A binder for this site on the C-terminal helicase domain of human DDX18, an ATP-dependent RNA helicase, faces a mixed surface. Aromatic and aliphatic side chains lie among charged ones, so the problem is to cover nonpolar patches without stripping water from charges that have no other partner.

Target sequence: GLEQGYVVCPSEKRFLLLFTFLKKNRKKKLMVFFSSCMSVKYHYELLNYIDLPVLAIHGKQKQNKRTTTFFQFCNADSGTLLCTDVAARGLDIPEVDWIVQYDPPDDPKEYIHRVGRTARGLNGRGHALLILRPEELGFLRYLKQSKVPLSEFDFSWSKISDIQSQLEKLI

Starting minibinder, 68 residues: MEKKMTLKEYIKSKYSKEVYEKLVKMLSKQLKKGHDFDEFTEEQLRTILEALFIAKNDDDDDFDFELN

Here is the predicted structure of the unmutated complex.
């Protein structure tokens, strides 16, 4: 079955949340969905700069690059693919362990398309995380209207907050 | 067009010399990878520094970020 939920995250902590989640799950196969090609490119460059290697597919890449990246992701036992909805639609992407939605999709139909890439295959297990800013909570109403069973995940912010405090104490 | 700078320049501009020396020592391995000459916006650099600090202080046994 599919385990799916959301986390409410202030804008300034969204990247740290993504980074820590990806770091913890680097032995798994994940897809991360973004709202724009520029956001995919930005996060690809940033994550690789801080030594968390990821792959990226978006519509502004040349076809050969997208094809090569796609095969790298499909053939690997683990890894993270950053993408947009448009870029992912044209690809026969294999079953993944996690779908992470860094940005909410435009509507529940796109939500269902995104999460449909997990919980396939013989075990039928999958996981989906939706990251929402406080101002994006209205999307949950649209999901409820479409009968999508989504609960808030239990997440402790203490470690992330402690790191920021530790940085400030070094000052 | 946002002002861009290196990570080393950012740390030097934001912190005292004492704190700067501590951060450079803590991040010495990362700063030697050639990242020193990449330029980023102030917002990007703040985020990079926070992520690198998390990576340097990560204990594998006691991480509170759990999904039920």

The structures and binding effects described here are computational estimates, and experiments would be needed to confirm them. At each step, a script made one or two replacements in the incumbent, the best binder so far.

## Step 1: L31I

Binder loop residue L31 had no consistent contact with the target. The model suggested that L31I left affinity higher than before, and the variant became the incumbent. I31 only grazed target Y49, but neighbouring binder Q30 now rested against that ring. Isoleucine branches close to the backbone and may have helped by shaping the loop.

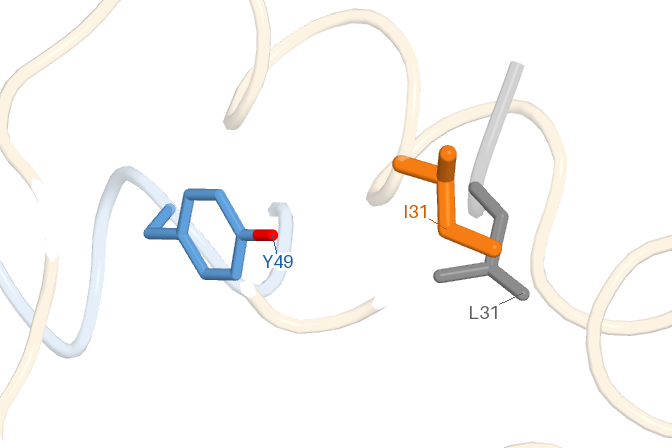
Binder L31I near target Y49, with the old side chain gray, the new one orange and the target residue blue. Throughout, dashed lines are the polar contacts of just the one model drawn; some don't hold up in repeat predictions, and the text doesn't count them.

## Step 2: I48Y/F53M

In binder helix 3, I48 lay against target L46, Y49 and I50, and F53 against target L167. Introducing I48Y/F53M decreased predicted affinity, and the pair was dropped. The binder could no longer be placed reliably. Tyrosine may have been too bulky, or the phenyl ring missed, but the two effects could not be separated.

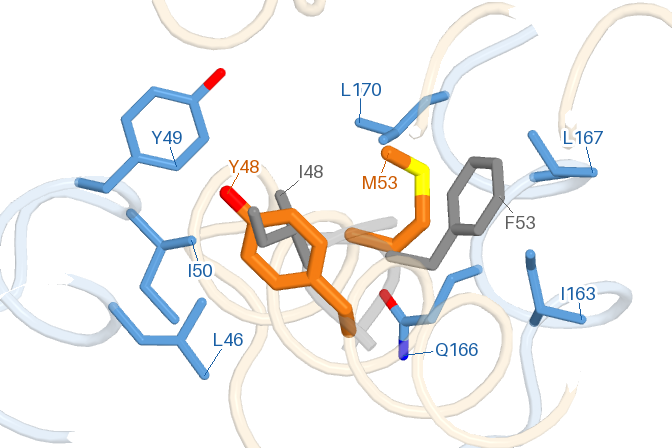
Binder I48Y/F53M with target residues including L46, Y49, I50 and L167.

## Step 3: L7F/I54E

Binder L7, in helix 1, brushed target Y49, while I54, in helix 3, met target F19 and I163. Per the model, L7F/I54E probably lowered affinity, so the incumbent stayed. F7 still only brushed the tyrosine. The binder shifted, with E54 touching target L16 and F19, forming a salt bridge to K23 and hydrogen bonding to S161. Those bonds may not have repaid the cost of putting a charge among nonpolar groups.

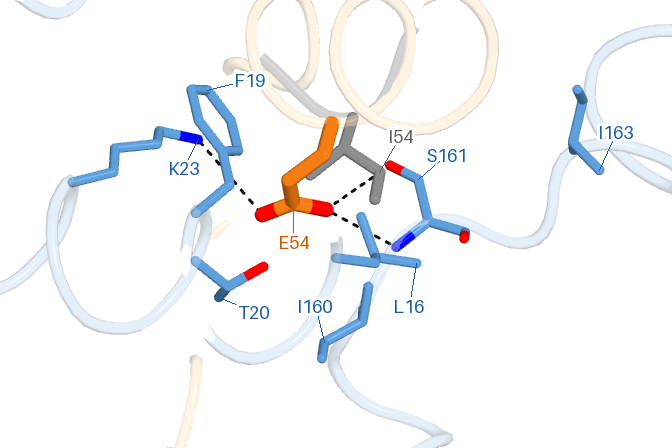
Binder I54E with target residues including L16, F19, K23 and S161.

## Step 4: K33E/D62N

In the binder's loops, K33 contacted target N48 and Y49 and formed a salt bridge with D51, while D62 paired with target K159. The model suggested that K33E/D62N left affinity lower, and neither was kept. E33 lost steady contact, whereas N62 still hydrogen bonded to target K159. Repulsion between E33 and target D51 is a plausible cause, although both replacements removed a salt bridge.

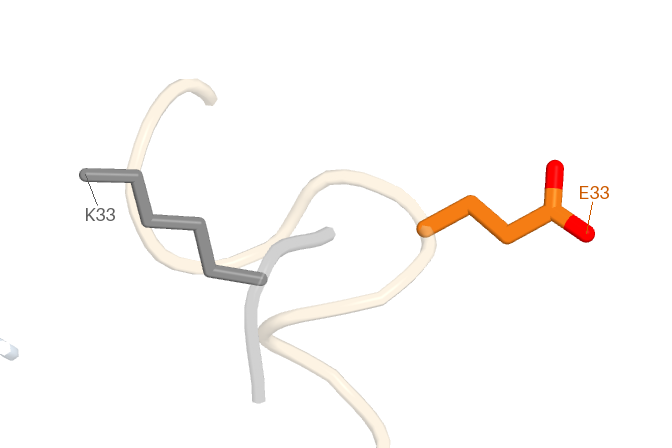
Binder K33E, with the old binder overlaid on the new pose and no target residue near enough to draw.

## Step 5: V19E/L27H

In binder helix 2, V19 touched target I171, and L27 had no regular target partner. Introducing V19E/L27H decreased computed affinity, leaving the incumbent in place. E19 lay against target L170 and I171, H27 made no steady contact, and binder F53 lost target L167. A carboxylate probably suited those aliphatic neighbours poorly, though histidine could also have disturbed the binder's fold.

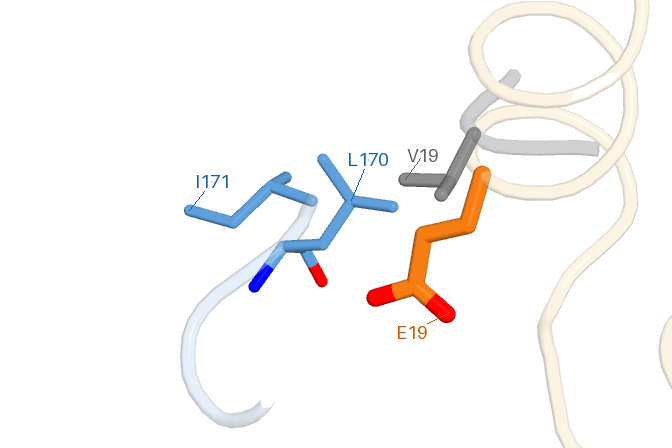
Binder V19E with target L170 and I171.

## Step 6: K33T/F65W

Binder loop residue K33 contacted target N48, Y49 and D51. F65, in the binder's tail, nestled among target V7, L17, F21, L129, F153 and F155. Per the model, K33T/F65W lowered affinity, and it was discarded. No trustworthy arrangement of the complex emerged. Losing the salt bridge, crowding the pocket with tryptophan, or both could have been responsible.

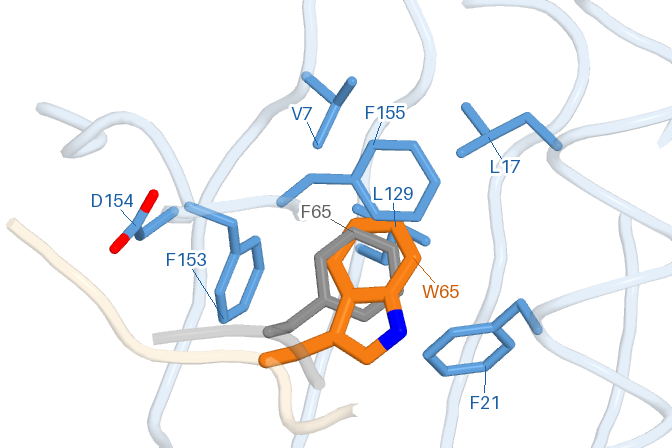
Binder F65W with target residues including L17, F21, F153 and F155.

## Step 7: V19T/D58S

Binder V19 sat against target I171, and binder loop residue D58 formed a salt bridge with target K159. The model suggested that V19T/D58S left affinity higher, and both were carried forward. T19 now touched target L170, and S58 stayed against K159. Binder D60 gained salt bridges to target K23 and R26 and contact with K24. A loop rearrangement may explain the gain, but neither replacement was tested alone.

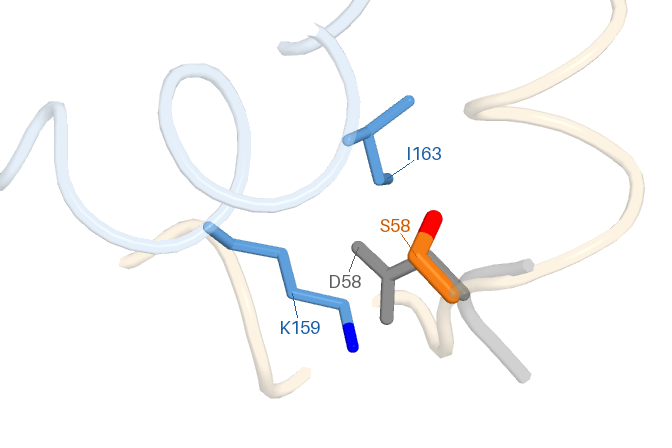
Binder D58S with target K159 and I163.

## Step 8: E50A

E50, in binder helix 3, leaned on target L16. Introducing E50A probably decreased predicted affinity, so glutamate stayed. A50 still reached the same leucine, and the contacts offered no clear explanation. Perhaps a lone methyl group covered less of that surface than a larger side chain could.

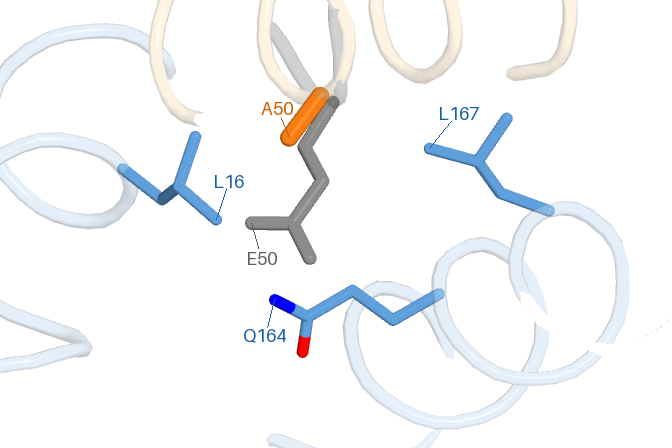
Binder E50A with target L16, Q164 and L167.

## Step 9: Q30H/H35G

Q30, in binder helix 2, lay against target Y49 and hydrogen bonded to both Y49 and D51. Binder loop residue H35 had no lasting contact. Per the model, Q30H/H35G did not appreciably alter affinity, and it was not adopted. H30 touched target D51 without those hydrogen bonds, and G35 skimmed Y49. New bonds elsewhere, to the backbone of target L167 and I171, may have compensated.

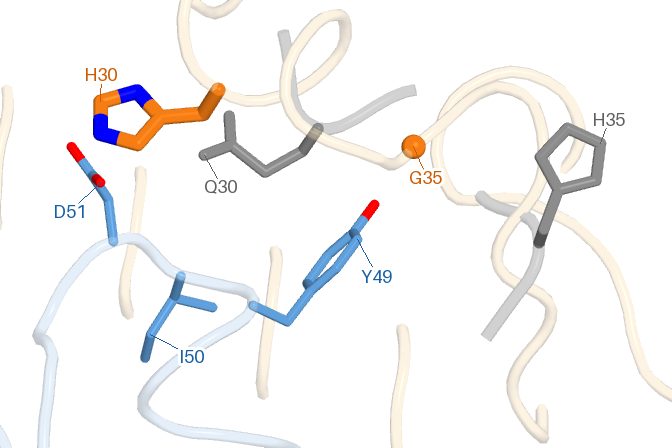
Binder Q30H/H35G with target Y49, I50 and D51.

## Step 10: E66H

Binder tail residue E66 made a backbone-to-backbone hydrogen bond with target D154. The model suggested that E66H left affinity about where it was, and the incumbent remained. H66 preserved the bond, presumably because an interaction between main chains depends little on the side chain.

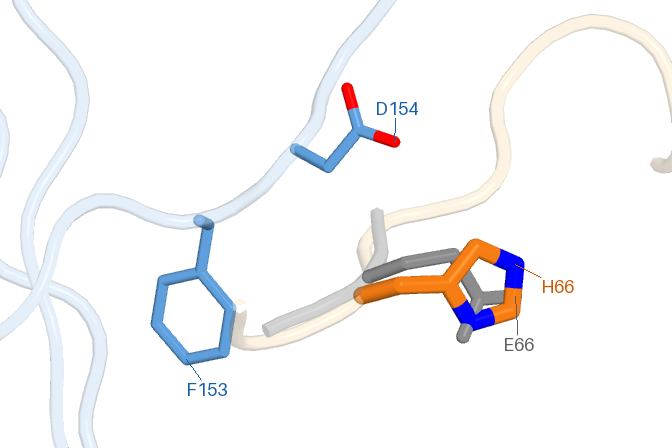
Binder E66H with target F153 and D154.

## Step 11: Q30H/K56A

Binder Q30 still hydrogen bonded to target Y49 and D51, while K56, in binder helix 3, had no stable target contact. Introducing Q30H/K56A greatly increased predicted affinity, making this the incumbent. H30 only lightly touched target Y49, I50 and D51, A56 remained without a partner, and binder K32 gained contact with target Y49.

These contacts do not explain so large a gain. Q30H had made little difference alongside H35G, so removing a lysine near a lysine-rich target surface may have mattered. Alternatively, glycine may have masked a benefit of H30 in that earlier pair.

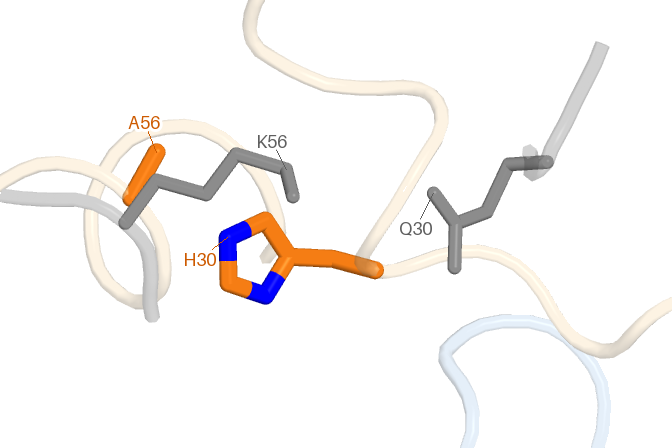
Binder Q30H/K56A, with the old binder overlaid on the new pose and no target residue near enough to draw.

## Step 12: D60F

Binder loop residue D60 formed a salt bridge with target K23 and touched K24. Per the model, D60F made little difference to affinity, and it was not retained. F60 lay across target F19, T20 and K23 as the tail's contacts rearranged. New nonpolar contact appears to have roughly balanced the lost charge pairing.

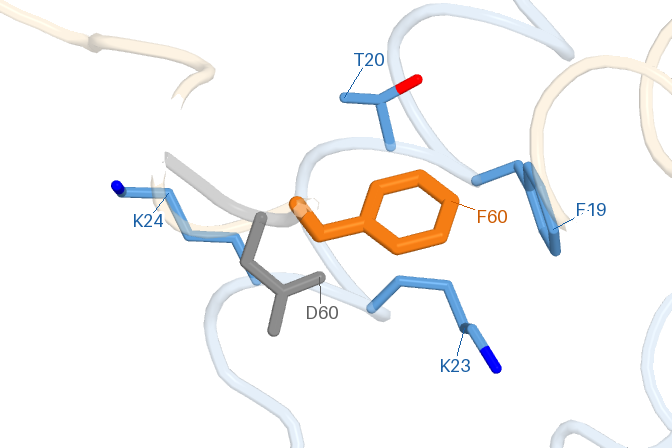
Binder D60F with target F19, T20, K23 and K24.

## Step 13: Y15L

Binder Y15, in the loop after helix 1, rested on target L170 and I171. The model suggested that Y15L left affinity much as before, so tyrosine stayed. L15 kept only the contact with target I171, which implies that the aromatic ring was not essential here.

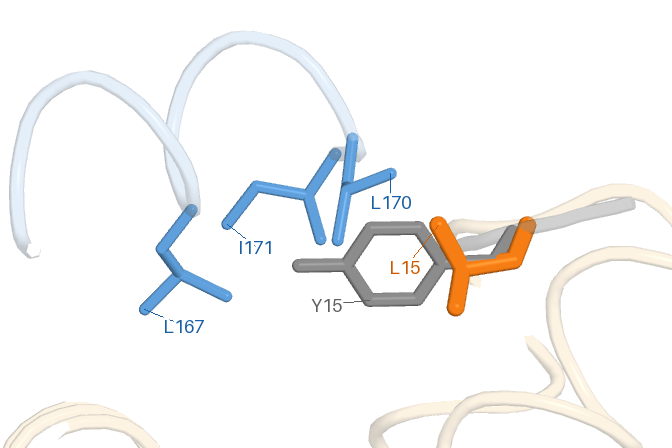
Binder Y15L with target L167, L170 and I171.

## Step 14: F40A

Binder loop residue F40 covered target E45, L46 and Y49. Introducing F40A decreased modelled affinity, and it was rejected. A40 made no sustained contact, and binder H35 and D38 lost touch with target Y49. Binder F37 moved against target Y42, E45 and L46, but apparently could not make up for the missing ring.

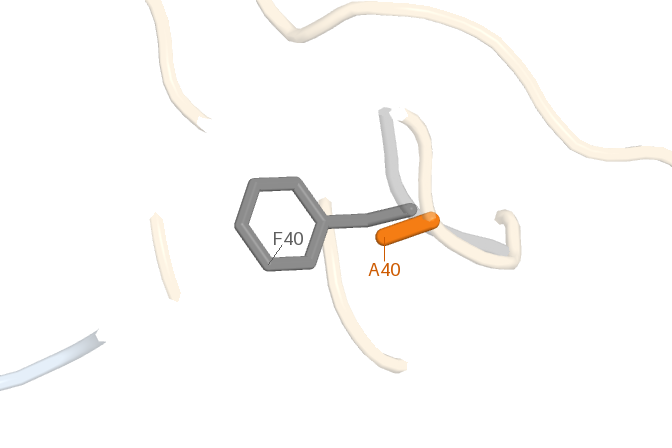
Binder F40A, with the old binder overlaid on the new pose and no target residue near enough to draw.

## Step 15: I31R/E66Y

Binder I31 by now sat against target Y49, and binder E66 shared its backbone hydrogen bond with target D154. Per the model, I31R/E66Y lowered affinity, so the incumbent stood. Both contacts survived, but binder K32 lost target N48 and binder F63 lost a hydrogen bond to target K24. Since position 66 had tolerated histidine, the long, charged arginine is the likelier cause, though it was not isolated.

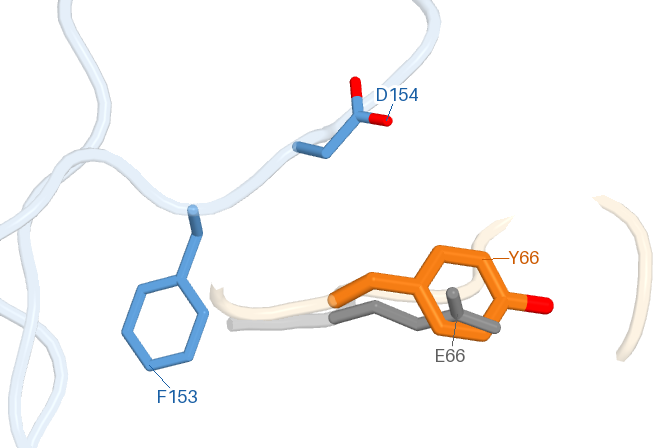
Binder E66Y with target F153 and D154.

## Step 16: I31T/I54V

Binder I31 touched target Y49, and binder I54 fitted against target L16, I160 and I163. The model suggested that I31T/I54V left affinity roughly level, and the pair was set aside. T31 kept its contact, while V54 retained target L16 and I163. Threonine and valine both branch at the beta carbon, like isoleucine, and may have preserved enough of its shape.

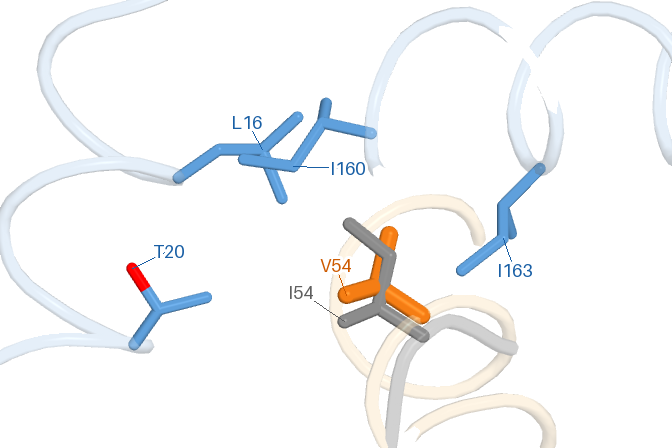
Binder I54V with target L16, T20, I160 and I163.

## Step 17: E50V

Binder E50 still lay against target L16. Introducing E50V left predicted affinity essentially unchanged, and glutamate was retained. V50 touched target L16 and Q164. Together with the probable loss for alanine, this hints that some bulk mattered more here than negative charge.

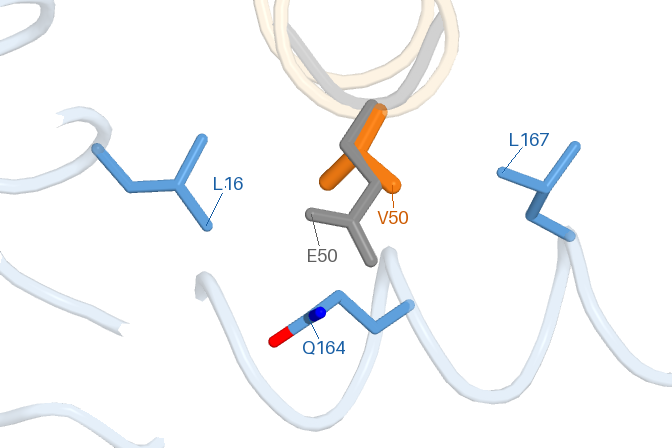
Binder E50V with target L16, Q164 and L167.

## Step 18: H35Y

In this incumbent, binder loop residue H35 contacted target Y49. Per the model, H35Y did not noticeably alter affinity, and it was not carried forward. Y35 met the same target residue, so one flat ring seems to have stood in for another.

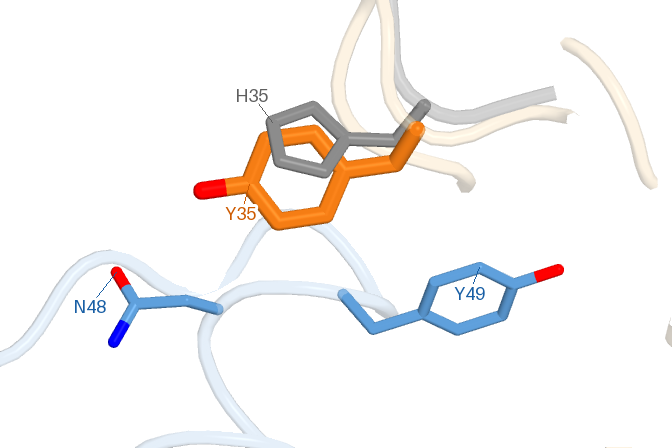
Binder H35Y with target N48 and Y49.

## Step 19: I48M

I48, in binder helix 3, pressed against target L46 and Y49. The model suggested that I48M left affinity lower than before, so isoleucine stayed. M48 also reached target I50, but binder Y15, L49 and F63 lost contact with target L170, L167 and F155, respectively. The longer, more flexible side chain may have changed how the whole binder sat.

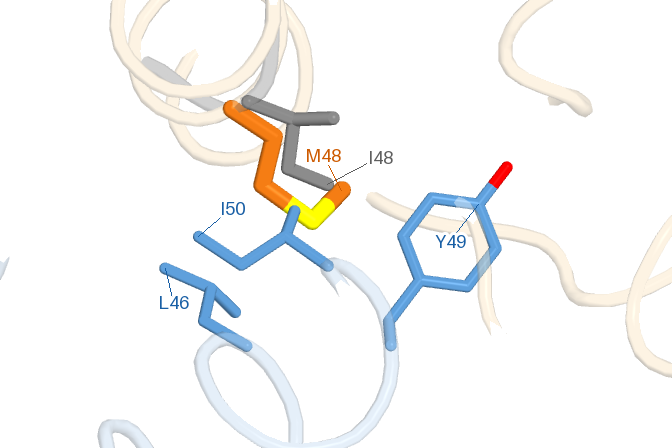
Binder I48M with target L46, Y49 and I50.

## What the predictions favor

The best design came from step 11 and carried V19T/Q30H/L31I/K56A/D58S. Its predicted binding was far better than that of the starting binder, and its interface was modelled with confidence.

Final sequence: MEKKMTLKEYIKSKYSKETYEKLVKMLSKHIKKGHDFDEFTEEQLRTILEALFIAANSDDDDFDFELN

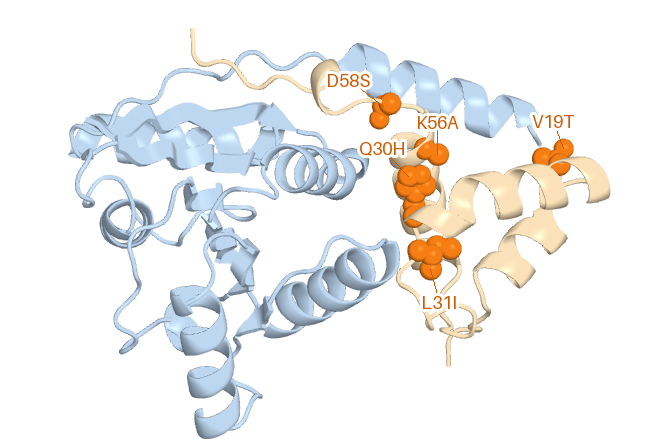
The final complex, with the target pale blue, the binder pale orange and side chains that differ from the start as orange spheres.

The predictions favor a nonpolar face on binder helix 3, supported by the neighbouring loops. The clearest evidence came from single replacements beside target L46 and Y49, where the binder fared better with phenylalanine than alanine at 40, and with isoleucine than methionine at 48. Paired replacements point more tentatively to isoleucine or valine at binder position 54, against target L16 and I163, and to a beta-branched residue at 31. Binder F53 covered target I163, L167 and L170, while binder F63 and F65 gathered around target F155, although none of these rings was tested alone.

The computed gains came from positions around this core and left its residues intact. Binder positions 15, 35, 60 and 66 each tolerated another side chain, and 50 accepted valine. The predictions favor keeping lysine at binder position 33 and, with the caution due to paired replacements, avoiding charge at 19, 31 and 54 or a larger ring at 65. Above all, they favor preserving the close nonpolar fit around target L46 and Y49.